# Nanobody variants against the plastocyanin-like domain of human coagulation factor V

Target sequence: NRRNYYIAAEEISWDYSEFVQRETDIEDSDDIPEDTTYKKVVFRKYLDSTFTKRDPRGEYEEHLGILGPIIRAEVDDVIQVRFKNLASRPYSLHAHGLSYEKSSEGKTYEDDSPEWFKEDNAVQPNSSYTYVWHATERSGPESPGSACRAWAYYSAVNPEKDIHSGLIGPLLIC

Starting nanobody, numbered sequentially: QLQLVESGGGLVQPGGSLRLSCEASGFDFSLSVMGWYRQAPGKQRELVAFIIVDGPPFYADSVKGRFTISRDNAKNTVYLQMNSLRPEDTAIYYCAARDLSSRDEYEYWGKGTPVTVSS

Folding the sequences together gives this model.
Amino acid sequence: NRRNYYIAAEEISWDYSEFVQRETDIEDSDDIPEDTTYKKVVFRKYLDSTFTKRDPRGEYEEHLGILGPIIRAEVDDVIQVRFKNLASRPYSLHAHGLSYEKSSEGKTYEDDSPEWFKEDNAVQPNSSYTYVWHATERSGPESPGSACRAWAYYSAVNPEKDIHSGLIGPLLIC
Amino acid sequence: QLQLVESGGGLVQPGGSLRLSCEASGFDFSLSVMGWYRQAPGKQRELVAFIIVDGPPFYADSVKGRFTISRDNAKNTVYLQMNSLRPEDTAIYYCAARDLSSRDEYEYWGKGTPVTVSS
């Protein structure tokens, strides 16, 4: 089967005090630039490709978390994710544990292919890209009829910074 | 190199509680998906809960409201607090990890810790 998801990267305003895990040891700096009014970038799920109505059933918003929406599929499904970058910096989607063509990888490696394949690796502000992922037998639970196997999808333009900003979401293959 | 060691399993009466621990080593724990799975006798392994990096946890419907997964990055440890235990929670519980910092898409598993809930 085919599963369609419509996911945007969006900036939201965020209270620094709630986001101070690894930054507390440098917060006594007096040279913080004036334009560092911080906005957090998150993944949000939309109902369709117009990106006009958010899907209110994002389960993780109820926990005050900033993780992206759950992407669910079954083994042998094709997952089509239309990604729109509504933020001010380039971002991408990379699916851990799924199969995909190089053009849907969303992550740069040092020996990557021609330049035009890089559109999936860094989706520019106000641009869209459609990722196509395949859930294979290796993506799912070890045995047929098992529950689910958990994976993740995340922005891989700068993985360490992007993941720690919350640009990561759960991927469940059942 | 990479190791996951579960502990905390045992025998408990229905309605009781257990806390499972899984100590991890050999990978960047802070950039990982940590999860608990279980396998009851004669059944297939099933997802119980998982937690991605510093995000909120996720739970199977059968354990929502009773189980809590948490992680302590300073101790490289993930926990599963199991409350209001029922006989159908009887299983071997396995810790699983996926290292998001690696190009490998390895799923690493512990040896499991048995939990028995019996009246």

All structures, and all judgments of stronger, weaker or unchanged binding, were computed rather than measured.

## Round 1: I52L/Y106E

Binder I52, in CDR2, rested against target I168, while Y106 in CDR3 had no consistent partner. The variant ranked about level with the starting design, which remained the parent. Its pose was too uncertain to assign new contacts.

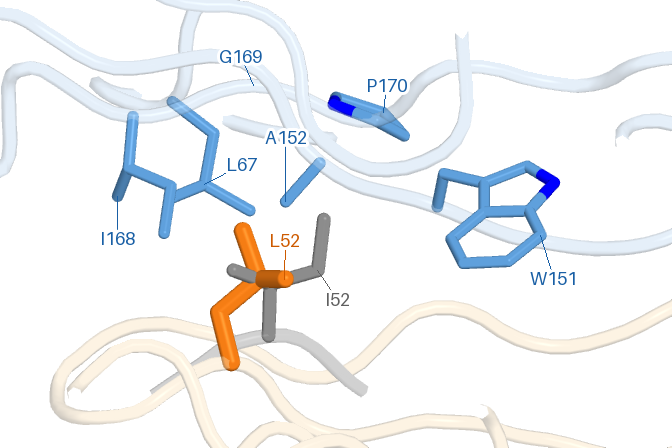
I52L near target I168, G169 and P170, with the old side chain gray, the new one orange and target residues blue. In every panel, a dashed line is a polar contact in that particular model; the text goes by what most predictions agree on, which may be fewer bonds.

## Round 2: D54E/F58Y

In CDR2, D54 only grazed target H164, and F58 lay against target Y60. Predicted affinity held steady, and the parent was kept. Both mutations were chemically conservative, but no reliable structure showed how they fitted.

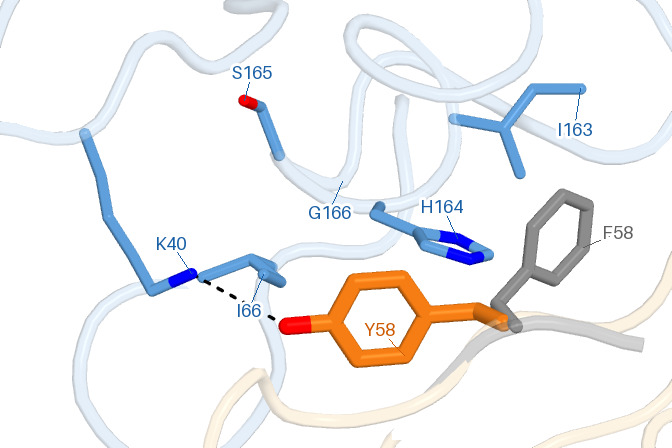
F58Y, with the old binder laid onto the new pose and target I66, I163 and H164 drawn.

## Round 3: P56W/L100S

P56 in CDR2 touched target G65 and L67, and L100 in CDR3 touched target H96. The pair was predicted to impair binding and was dropped. The complex could not be modelled with confidence. Tryptophan may have crowded the target loop, or serine may have given up useful packing.

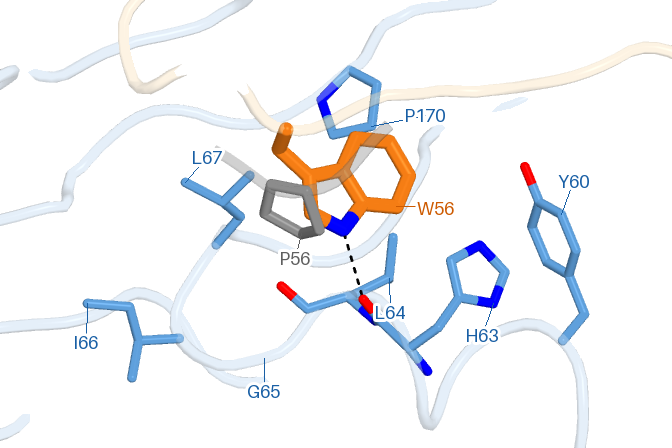
P56W near target Y60, G65 and L67.

## Round 4: P56I/F58V

These CDR2 mutations replaced the proline beside target G65 and L67 and the phenylalanine on target Y60. The variant ranked slightly better and became the parent.

Binder I56 contacted target G65, and V58 met target P170. In CDR3, R103 gained a salt bridge to target D111, while E107 lost its packing against target R149. The branched side chains may have suited this largely nonpolar surface a little better, though neither was tested alone.

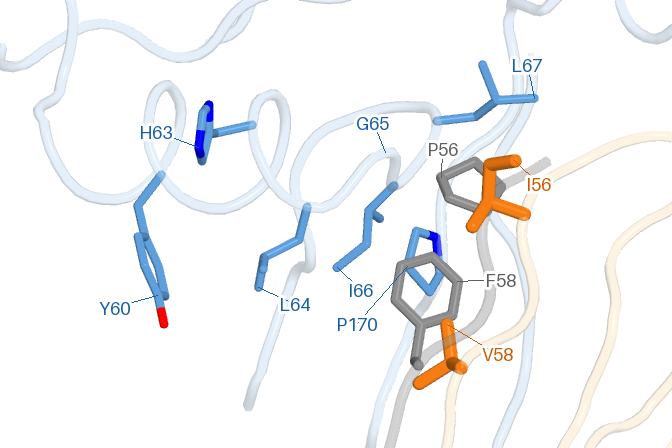
P56I/F58V with target Y60, G65, L67 and P170.

## Round 5: D104T/E105L

In CDR3, D104 just brushed target H96. Binder E105 packed against that histidine and hydrogen-bonded to the backbone of target G97, while its own backbone bonded to target R138. Predicted affinity fell, so the parent stayed. No dependable pose emerged, but leucine cannot make glutamate's side-chain hydrogen bond, which is one plausible cost.

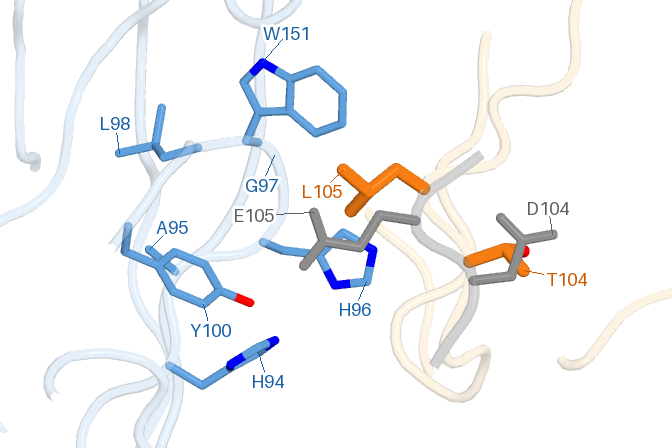
D104T/E105L beside target H94, H96 and G97.

## Round 6: I52L/R103E

Binder I52 lay across target I168, G169 and P170. R103 in CDR3 leaned on target Y109 and formed salt bridges with target D111 and D112, although target K102 was also close. This variant underperformed in silico and was set aside. Its placement was uncertain, but putting a negative charge near two aspartates could have turned attraction into repulsion.

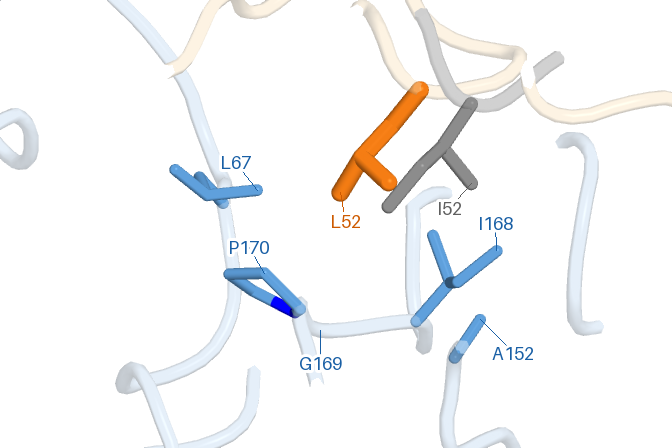
I52L with target L67, I168 and P170.

## Round 7: V53P/D54T

In CDR2, V53 contacted target I163, and D54 hardly reached target H164. Predicted affinity rose sharply, and both mutations were carried forward.

Binder P53 spanned target I163 and I168, and T54 met target G166 and I168. Binder L31 added a contact with target H164, L47 added target C148, and I56 shifted from target G65 to L67. Proline may have stiffened the loop in a useful shape, and threonine removed a charge beside a hydrophobic patch. Either or both could account for the gain.

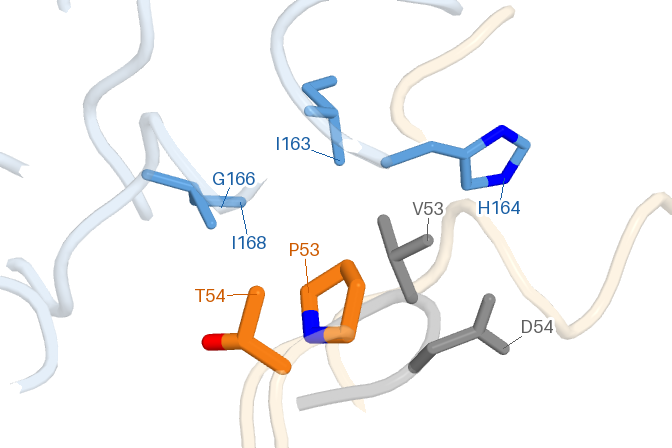
V53P/D54T with target I163, H164, G166 and I168.

## Round 8: F50Y/D104Q

F50 in CDR2 nestled against target A150, P170 and L172, and the backbone of binder D104 hydrogen-bonded to target H96. The variant ranked far worse and was discarded.

Binder Y50 kept target A150 and P170 and bonded to the backbone of target L171, but lost target L172. Binder Q104 only skimmed target H96, and the salt bridge from framework R45 to target E142 disappeared. Burying a hydroxyl may have cost more than its new bond repaid, though the CDR3 mutation could also be responsible.

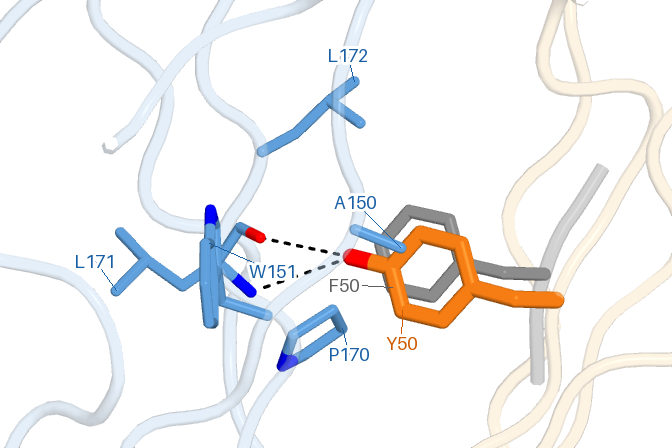
F50Y with target A150, P170, L171 and L172.

## Round 9: T54V/R98L

Binder T54 touched target G166 and I168. R98 in CDR3 lay against target W151 and bonded to the backbone of target A150, but sat near the like charge of target R149. Binding was predicted to be essentially unchanged, and the parent stood.

Binder V54 contacted target I66 instead, and L98 retained target W151. Relief of repulsion may have offset losses that included the hydrogen bond and binder R45's salt bridge.

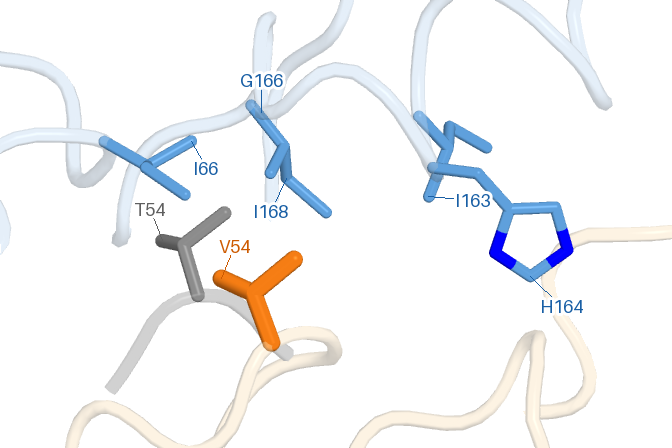
T54V near target I66, G166 and I168.

## Round 10: F50M/I52E

Together, binder F50 and I52 covered target A150, I168, G169, P170 and L172. Replacing them was predicted to destabilize the complex severely, and the parent was retained. With no trustworthy pose, chemistry offers only a guess: glutamate put a charge on a nonpolar surface, and methionine gave up the ring's broad packing face.

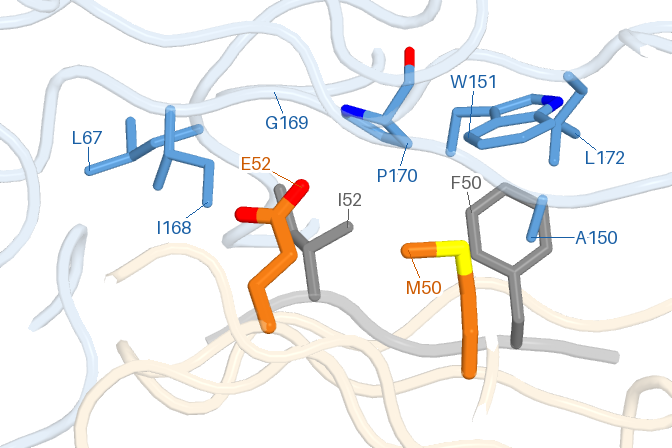
F50M/I52E with target A150, I168, P170 and L172.

## Round 11: I52L/R98I

Binder I52 sat on target I168, G169 and P170, while R98 engaged target W151 and the A150 backbone, close to target R149. The combination outperformed the parent in silico and replaced it.

Binder L52 kept the same partners, and I98 packed against target H96 and W151. Binder E105 gained a hydrogen bond to target H94, although binder T54 lost its packing. Nonpolar contact without charge repulsion plausibly helped. However, R98L had also removed the charge with no net gain in round 9, so side-chain shape or the accompanying mutations probably mattered too.

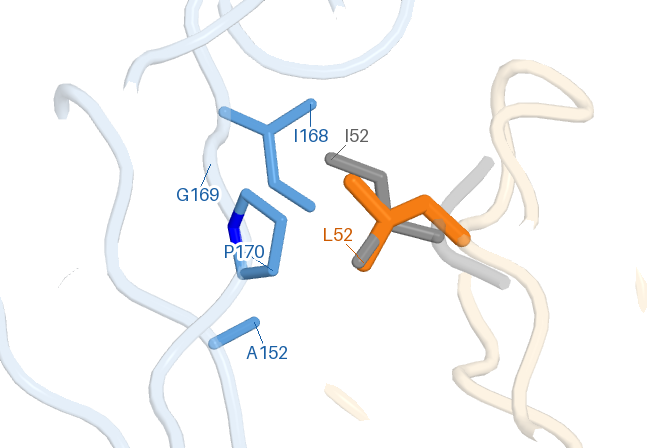
I52L with target A152, I168, G169 and P170.

## Round 12: I56L/D99N

Binder I56 rested on target I66, and D99 in CDR3 made only marginal contact with target H96. The ranking hardly moved, so neither mutation was kept.

Binder L56 reached target Y60 and L67, binder N99 stayed peripheral, and S30 in CDR1 gained hydrogen bonds to target H164. The added contacts do not explain the flat result.

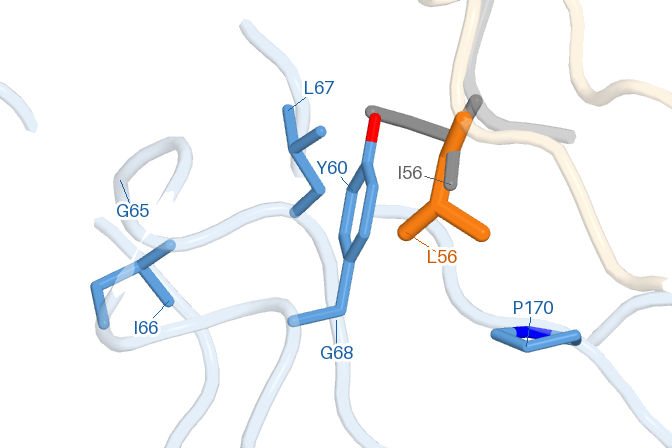
I56L among target Y60, I66 and L67.

## Round 13: I98R/R103D

Binder I98 contacted target H96 and W151, while R103 lay on target Y109 and paired with target D111. These mutations were predicted to impair binding and were not adopted.

Binder R98 regained its bond to the target A150 backbone, along with its proximity to target R149. Binder D103 formed a salt bridge with target K107 in place of the arginine's contacts, and framework Y37 lost its bond to target A150. Renewed repulsion, the lost interactions or both may have outweighed the new bonds.

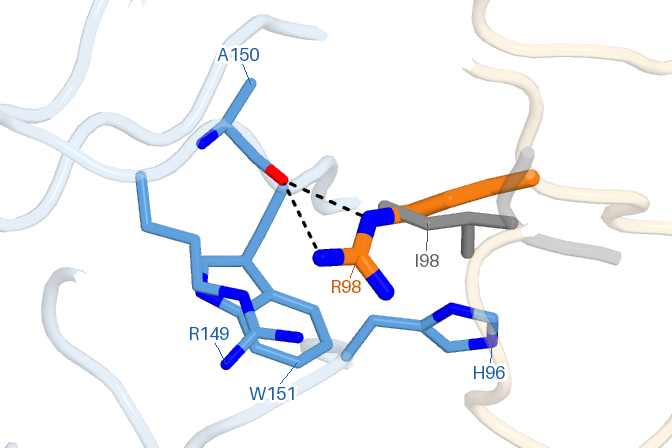
I98R with target H96, R149, A150 and W151.

## Round 14: V33W/I98M

V33 in CDR1 scarcely met target A152, and binder I98 sat against target H96 and W151. Predicted affinity fell steeply, leaving the parent in place.

Binder M98 kept both partners, and W33 reached target A150. Yet binder L31 lost target E160, and P53 lost target I163. The bulky indole may have wedged these loops away from the target helix, although a cost from methionine cannot be excluded.

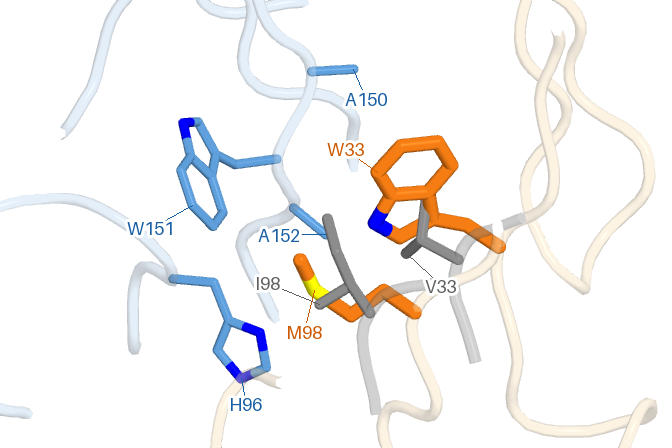
V33W/I98M with target H96, A150, W151 and A152.

## Round 15: I56V/R103M

Binder I56 touched target I66, and R103 engaged target Y109 and D111. The variant ranked on a par with the parent, which was kept.

Binder V56 and M103 preserved the packing against target I66 and Y109, respectively, and the backbone of binder S30 bonded to target H164. The salt bridge was gone, suggesting that it was dispensable or compensated for.

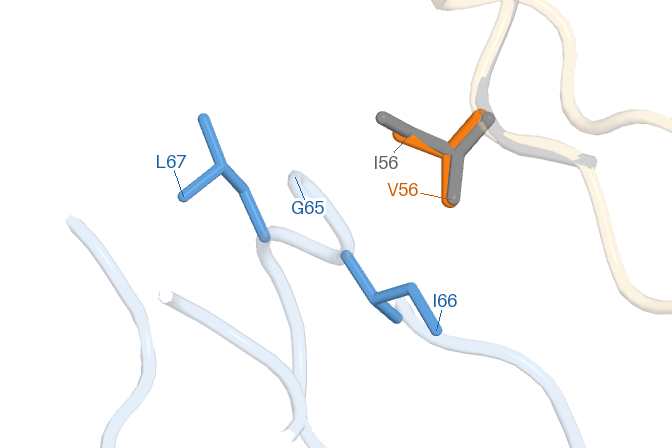
I56V beside target G65, I66 and L67.

## What the predictions favor

The best design came from round 11. It carried I52L/V53P/D54T/P56I/F58V/R98I and ranked far better than the start, with a confidently predicted interface.

Final sequence: QLQLVESGGGLVQPGGSLRLSCEASGFDFSLSVMGWYRQAPGKQRELVAFILPTGIPVYADSVKGRFTISRDNAKNTVYLQMNSLRPEDTAIYYCAAIDLSSRDEYEYWGKGTPVTVSS

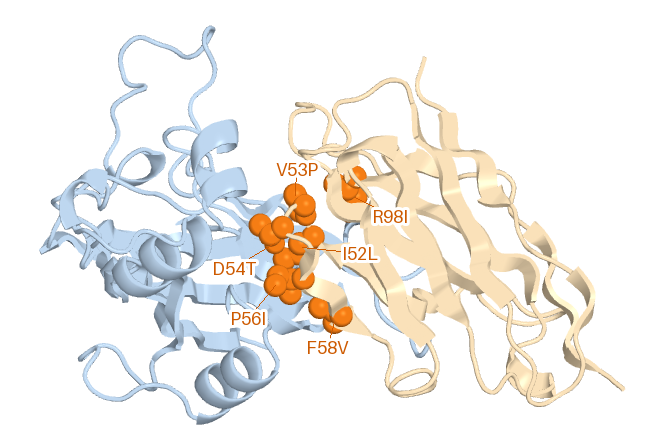
The final complex, with the target pale blue, the binder pale orange and side chains that differ from the start as orange spheres.

The predictions favor a largely nonpolar CDR2, with F50, L52, P53 and V58 covering target A150, I163, I168, P170 and L172. Binder position 56 accepted isoleucine, leucine or valine. Alongside, L31 in CDR1 met the target helix around I163, and framework Y37 and L47 engaged target A150.

In CDR3, they favor isoleucine at 98 against target H96 and W151, leucine at 100, and a hydrogen-bonding glutamate at 105. Binder position 103 suited a long side chain, arginine or methionine, on target Y109, while E107 paired with target R149.

They disfavor tryptophan at binder positions 33 or 56, acidic residues at 52 or 103, and the tested replacements of binder F50, L100 and E105. Each warning comes from paired mutations, so the blame on any single residue remains an inference.